# A nanobody against NAD(P)H dehydrogenase (quinone)

The starting design is a nanobody (VHH) modelled against a helix and neighbouring loops of NAD(P)H dehydrogenase (quinone) from Sphingobacteriaceae. Every structure and binding outcome here comes from computation rather than experiment.

Target sequence: MEKKNILVINGHPDKESFNQLIADRYIDTAVSFGANVRSLMLGELDFDPNLKYGYRKRMELEPDLLMALDNILWSDHLVWVHPLWWWSYPAVMKGFIDRLFLPTIAFESREDGSYNKLFSGRTARIICTADTSEEDYIEQYKGSAFLQLKEGTLEFCGITPVYTTYLSPIYQVGKERLDHYLEIVSKTAEEDIHRLNMSK

Starting binder: EVQLVESGGGLVQPGRSLTLSCAASGFTFSSSVMGWYRQAPGKQRELVAAIVGGITYLIDSVRGRFTISRDNAKNSIYLQMNSLRPEDTALYYCARFEPISLKGPPKIYWGQGTQVTVSS

Predicted complex (target, then binder):
Amino acid sequence: MEKKNILVINGHPDKESFNQLIADRYIDTAVSFGANVRSLMLGELDFDPNLKYGYRKRMELEPDLLMALDNILWSDHLVWVHPLWWWSYPAVMKGFIDRLFLPTIAFESREDGSYNKLFSGRTARIICTADTSEEDYIEQYKGSAFLQLKEGTLEFCGITPVYTTYLSPIYQVGKERLDHYLEIVSKTAEEDIHRLNMSK
Amino acid sequence: EVQLVESGGGLVQPGRSLTLSCAASGFTFSSSVMGWYRQAPGKQRELVAAIVGGITYLIDSVRGRFTISRDNAKNSIYLQMNSLRPEDTALYYCARFEPISLKGPPKIYWGQGTQVTVSS
């Protein structure tokens, strides 16, 4: 059985965050079930998060972005860990997406107006931390961060299916609840590896 | 030891073509992130093209004129330069990117460079 390649991306800018503990737990569990794992801590990448010219003029891709692209292309499955900030994800994660998920890298226009999806053949999981209940997030804000990341970004570029995990609340909860969240993360990683091993 | 040896530079007239080659050794070539940089007199070194897996990225000033490719059997990358212009005049460097163990920017290994001069 050939090992599956997992890329774990922590979109939280703070390495000391609970999001880093989530990423670490996913990594450890995936390794224990025989996966090859790489990680990216977006807050530690050295790149300009501003797409200064939009699509009018290409910026140079910094070495950290070239290596991030290599990690994406290497992977069979991506895990995106991020907090829900302003019904979206952190600025550094948006900047990373803006600077790397570009035409000719992540997607490519055809003459008939359709798109080639250059990250196809990959799946993903989003693990979102929040204080708002999942019910309120869905009802009041339409799951907006998932619509942006899952549908508008990942699936648009060919990364599908995308699974979601929503962990709330995290502010001022006790250790027992945080440990329970980490147990959910472990079980989720096991499910992902099992699913990947059953597919071709 | 990582070694990158560029060749194929020279003096050419505007509108002509050159092919640069970079022979690589001392690392696992087929999975490597590699590219071409150039440095014109008095300017900073700039990325021209990169090849990452099956994806290539070229800066705007050379898109449509230059192509980067990889030949794993020869442990080489190439830069095909068509429709050369005087502003393409520069020392061209082959580069290989490698993350430094955990943190910080990737380590970049450079070749010695090959000069391209476009002049009438």

Residues are numbered sequentially along each chain, not by an antibody scheme. The binder's V33, A50, V52 and F97 cover a largely nonpolar helix face formed by target P63, L66, M67, L69, D70 and L73. CDR2 and the adjoining framework also hold the target loop from K57 to L61. Each variant is made from, and compared with, the incumbent, meaning the best design so far.

## The target loop and the rim

What does Y57K do to binding? It is predicted to weaken binding greatly. In CDR2, Y57 rests against target R58, L61 and I105 and hydrogen-bonds to the backbone of target M59. With lysine, the binder has no reliable modelled placement. A flexible cation is probably a poor replacement for a ring beside this basic loop.

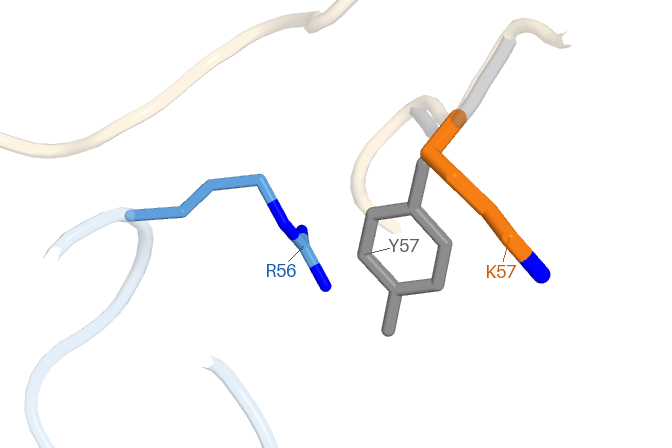
Y57K near target R56, with the old binder laid onto the new pose, the old side chain in gray, the new in orange and the target in blue. Dashes in these pictures mark polar contacts in a single prediction; the description keeps to bonds found in a majority of the models.

In what direction, if any, would K103Y move binding? Downward, the prediction says. K103 in CDR3 forms a salt bridge with target E44, although it also lies near the positive K15. Tyrosine touches target M41 and E44 but gives up the charge pair, which may explain the decline. Binder V52 also loses contact with target L73.

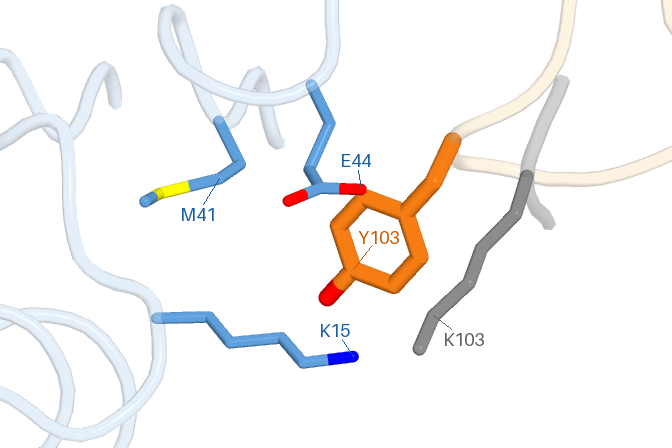
K103Y with target K15, M41 and E44.

Does S31N give better affinity than the incumbent has? No, predicted affinity is about equal, and the starting design stays. Serine and asparagine at this CDR1 position both only graze target D70. Binder V52 again parts from target L73, suggesting that this contact matters little.

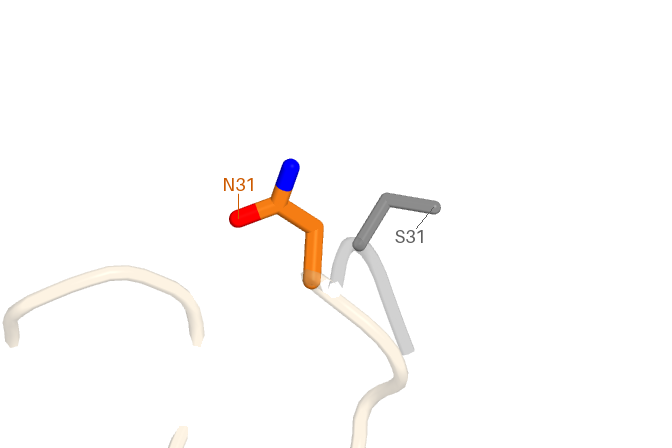
S31N, with no target residue close enough to be drawn.

## CDR3 and the target helix

Would the binder bind better or worse after P99I? Far worse, as modelled. P99 lies against target M67, whereas the isoleucine variant cannot be placed with confidence. In this version of CDR3, proline's rigidity may help maintain the loop's shape.

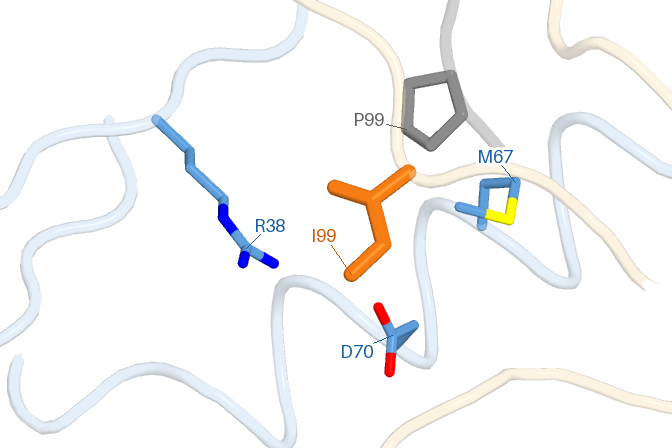
P99I with target R38, M67 and D70, the old binder laid onto the new pose.

How is the outcome of K103R best described? As impaired binding, by prediction. Arginine keeps the positive charge but makes no lasting target contact, so the salt bridge to target E44 disappears. Charge alone is apparently insufficient, and lysine's geometry may suit this pairing better.

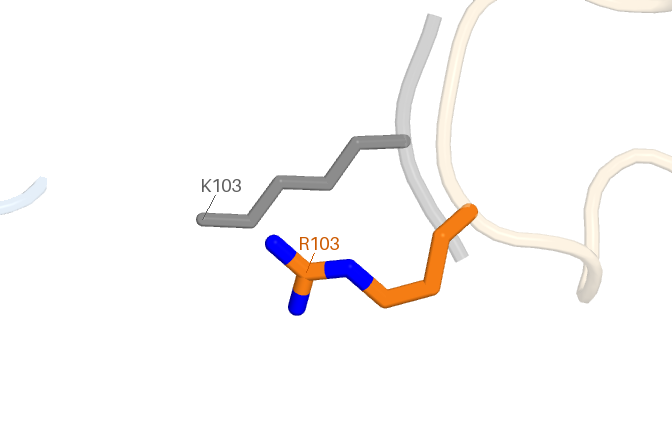
K103R, with the old binder laid onto the new pose and no target residue near enough to show.

If the binder carried F97S, would binding get stronger? No, it is expected to weaken sharply. F97 sits on target P63, L66 and M67, and with serine no dependable pose emerges. A small polar side chain presumably cannot cover this hydrophobic patch.

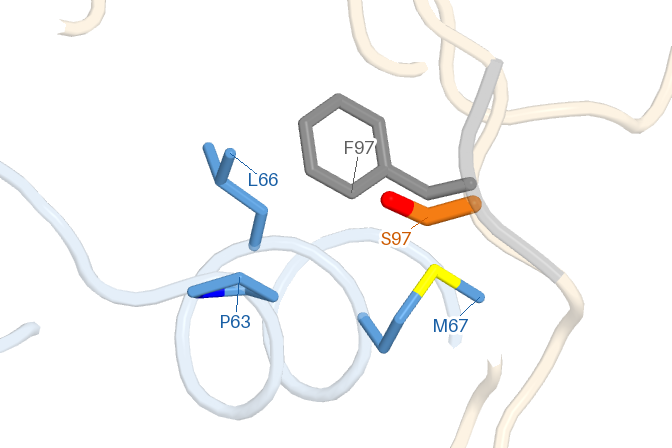
F97S with target P63, L66 and M67.

What does P106Y do to binding? It strengthens predicted binding, and this variant becomes the incumbent. Tyrosine keeps proline's contacts with target P63, D64 and M67 and adds hydrogen bonds to the side chain and backbone of D64. Elsewhere, binder L102 gains a backbone-to-backbone hydrogen bond with target S39, while binder K103 moves away from target K15 and stops packing against E44. The added hydrogen bonds, with the helix still covered, plausibly account for the gain.

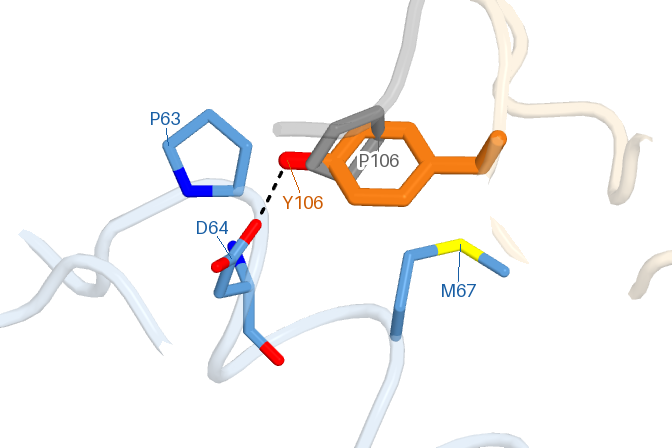
P106Y with target P63, D64 and M67.

Which way, if any, would F97A move binding? Steeply downward in the prediction. Alanine reaches only target M67, abandoning P63 and L66. Binder P99 loses target M67, and binder Y106 loses target P63 and its bond to the D64 backbone, though it gains one to target N71. The phenyl ring seems to support its neighbours as well as fill its own site.

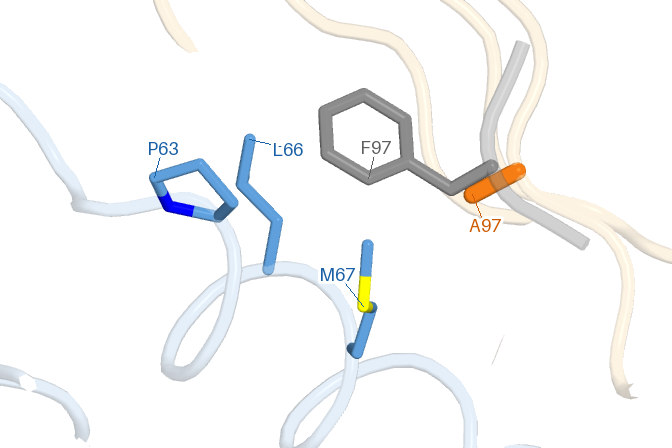
F97A with target P63, L66 and M67.

Does F97Y improve on the incumbent's affinity? No, computed affinity is much poorer. Tyrosine touches target P63, L66 and M67 just as phenylalanine does, so the contacts do not explain the result. One possibility is that its hydroxyl is buried without a hydrogen-bond partner.

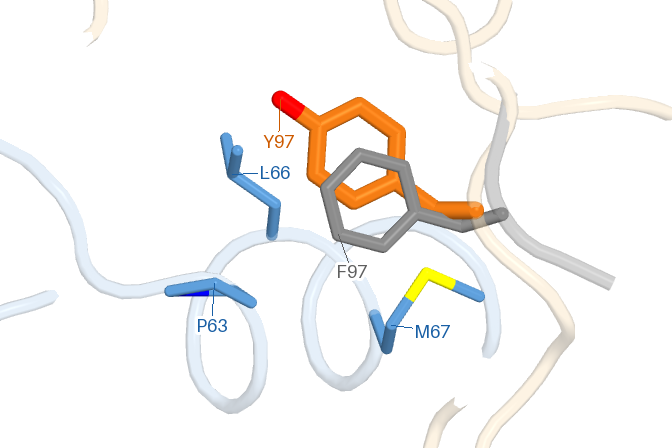
F97Y with target P63, L66 and M67.

Would binding be better or worse after Y106K? Much worse, by prediction. Lysine forms a salt bridge with target D64 but loses tyrosine's hydrogen bonds and its contacts with target P63 and M67. The bond between binder L102 and target S39 goes too. A charge pair apparently cannot repay those losses.

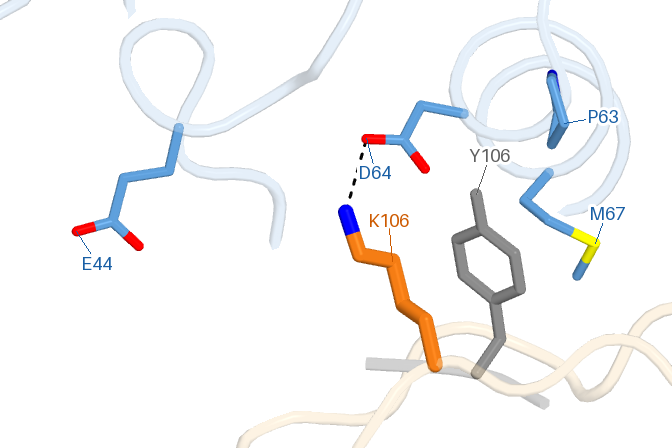
Y106K with target E44, P63, D64 and M67.

## The helix's aspartates

What is the binding outcome of S32Y? Severely impaired binding is predicted. In CDR1, S32 hydrogen-bonds to target D70 through both backbone and side chain, and the tyrosine variant has no trustworthy pose. Both residues carry a hydroxyl, but tyrosine's probably sits too far out to serve such a close contact.

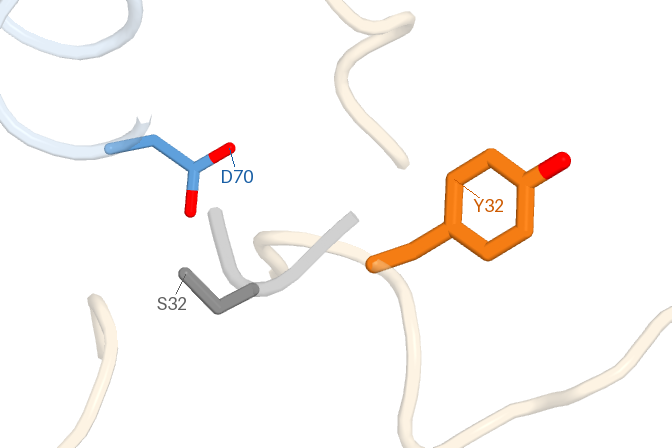
S32Y with target D70.

With Y106A, would the binder hold its target more strongly? No, modelled binding is far weaker. Alanine keeps target P63 and bonds to D64 through its own backbone, but no longer packs against D64 or M67. Binder I100 picks up target M67, while binder L102 loses its bond to target S39. As with lysine, a partial replacement of tyrosine's contacts seems inadequate.

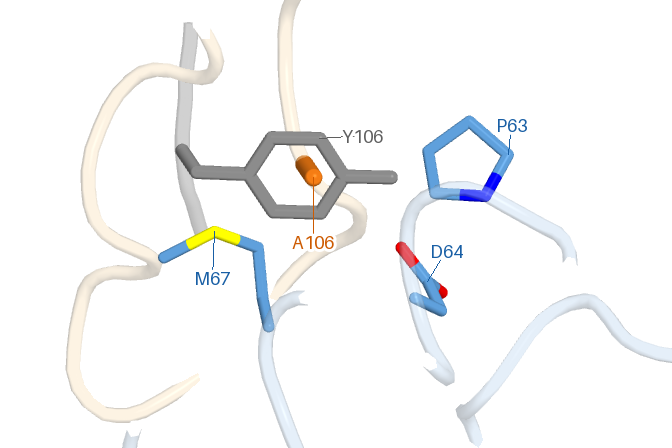
Y106A with target P63, D64 and M67.

## CDR2 and the target loops

In what direction, if any, would Y57T shift binding? Far downward, as computed. With the ring gone from target R58, L61 and I105, the binder's placement becomes uncertain. Threonine's hydroxyl probably cannot reach the target M59 backbone, and this result, like that for lysine, suggests a need for a large aromatic residue.

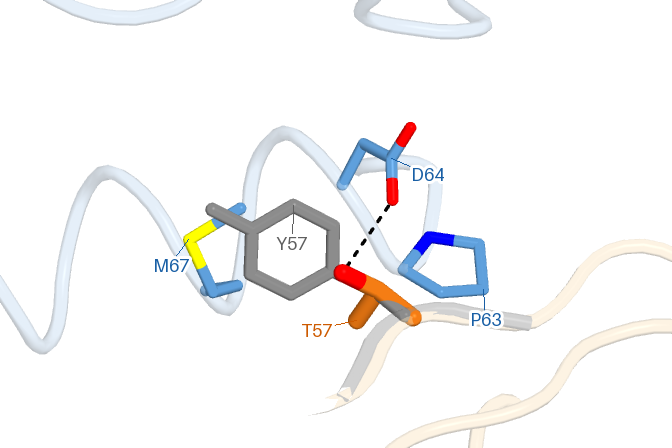
Y57T with target P63, D64 and M67, the old binder laid onto the new pose.

Does T56L give better affinity than the incumbent has? No, predicted affinity is poorer. T56 only brushes target T104, leucine finds no consistent contact, and binder P99 loses target M67. These small changes offer no clear explanation.

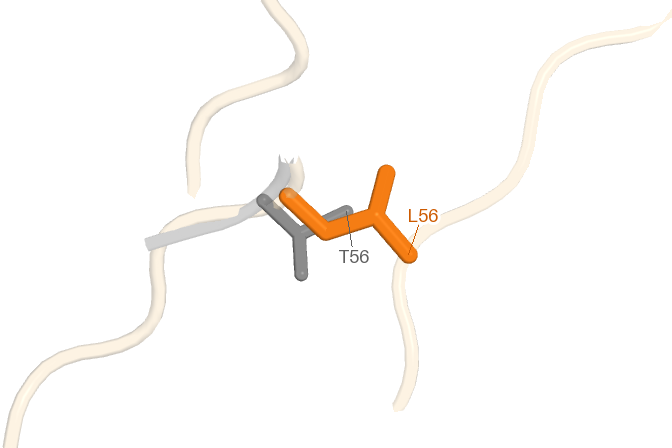
T56L, with no target residue close enough to be drawn.

## The CDR3 prolines

Would the incumbent, now carrying Y106, bind better or worse after P99I? Better, by prediction, and the substitution is carried forward. Proline's contact with target M67 gives way to light touches on R38, M67 and D70, which hardly explain a gain. The same substitution fares far worse in the starting design. Perhaps Y106 now anchors the loop well enough that proline's restraint is no longer useful.

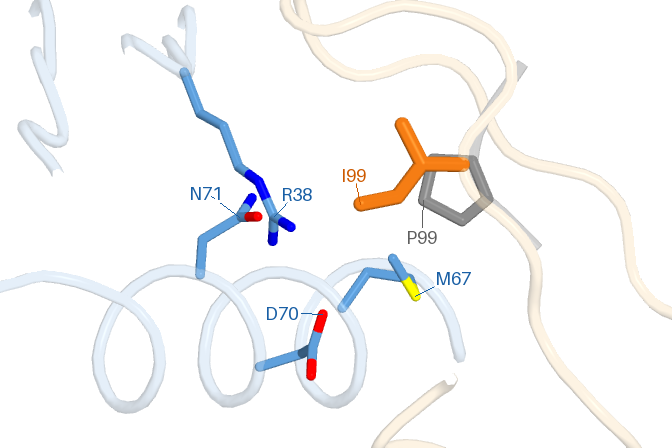
P99I with target R38, M67, D70 and N71.

How is the outcome of P105K best described? As improved binding in the prediction, making this variant the incumbent. Neither residue holds a persistent contact with the target, so the cause is unclear. A change in loop flexibility or overall charge could contribute.

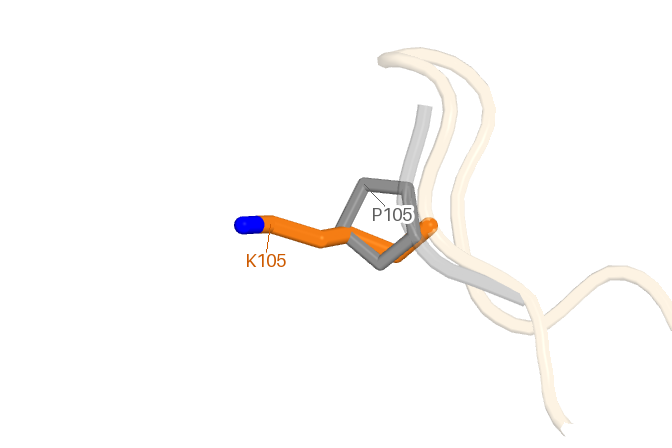
P105K, with no target residue near enough to show.

## CDR1 against the helix

If the binder carried V33F, would binding get stronger? No, it is expected to weaken greatly. V33 fits against target L66, M67 and D70, while phenylalanine leaves the complex without a convincing arrangement. The space probably cannot accommodate a ring.

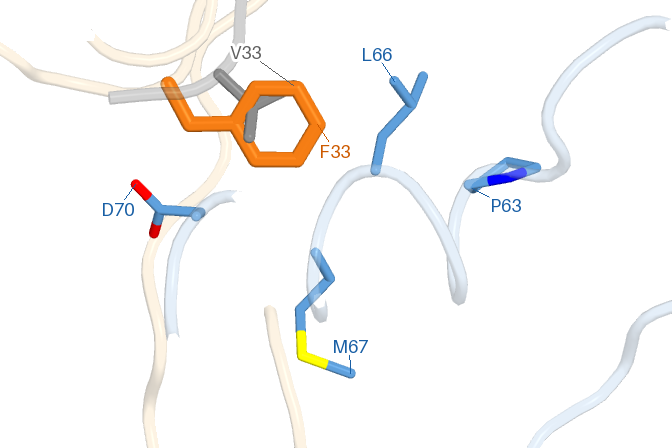
V33F with target P63, L66, M67 and D70.

What does S31F do to binding? It weakens predicted binding. In the incumbent, S31 touches target M67, but phenylalanine makes no stable contact. Binder S32 loses its backbone bond to target D70 and binder V33 loses target L66, although binder I99 gains M67. Since asparagine is tolerated in the starting design, the larger ring may be displacing CDR1.

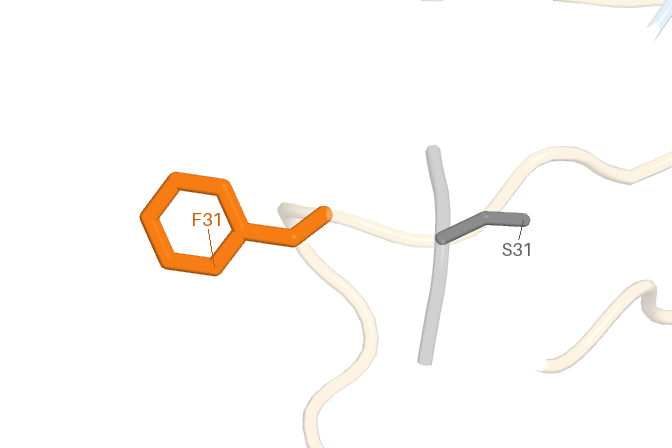
S31F, with the old binder laid onto the new pose and no target residue close enough to be drawn.

## What the target wants

The best design of the series carries P99I/P105K/P106Y. It has a confidently modelled interface and is predicted to bind far better than the starting design.

Final binder: EVQLVESGGGLVQPGRSLTLSCAASGFTFSSSVMGWYRQAPGKQRELVAAIVGGITYLIDSVRGRFTISRDNAKNSIYLQMNSLRPEDTALYYCARFEIISLKGKYKIYWGQGTQVTVSS

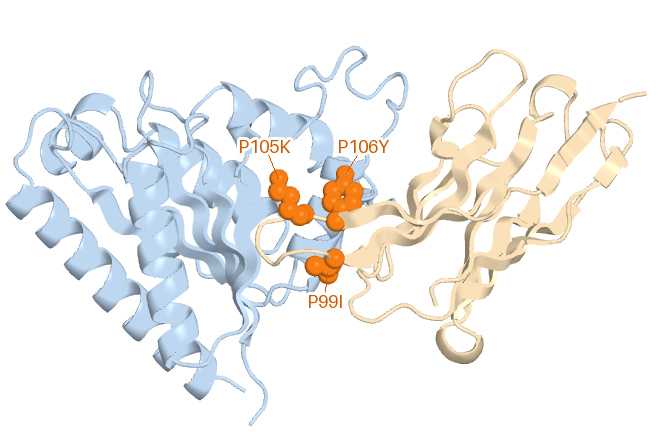
The whole final complex, with the target in pale blue, the binder in pale orange and the side chains that differ from the start as orange spheres.

The predictions favor aromatic anchors on the binder, each matched to its site. Position 97 needs phenylalanine over target P63, L66 and M67, where even tyrosine is costly. Position 57 suits a tyrosine that lies against target R58, L61 and I105 and bonds to the M59 backbone. Position 106 suits a tyrosine that covers target P63 and M67 while hydrogen-bonding to D64.

In CDR1 they favor compact residues, with serine at 32 to bond to target D70 and valine at 33 against the helix. Threonine is preferred to leucine at binder position 56 and, in the starting design, lysine to tyrosine or arginine at 103. With Y106 present, they also favor isoleucine at 99 and then lysine at 105, probably for indirect reasons. They argue against large rings at binder positions 31 to 33, and against trading an aromatic anchor for a small or positively charged side chain.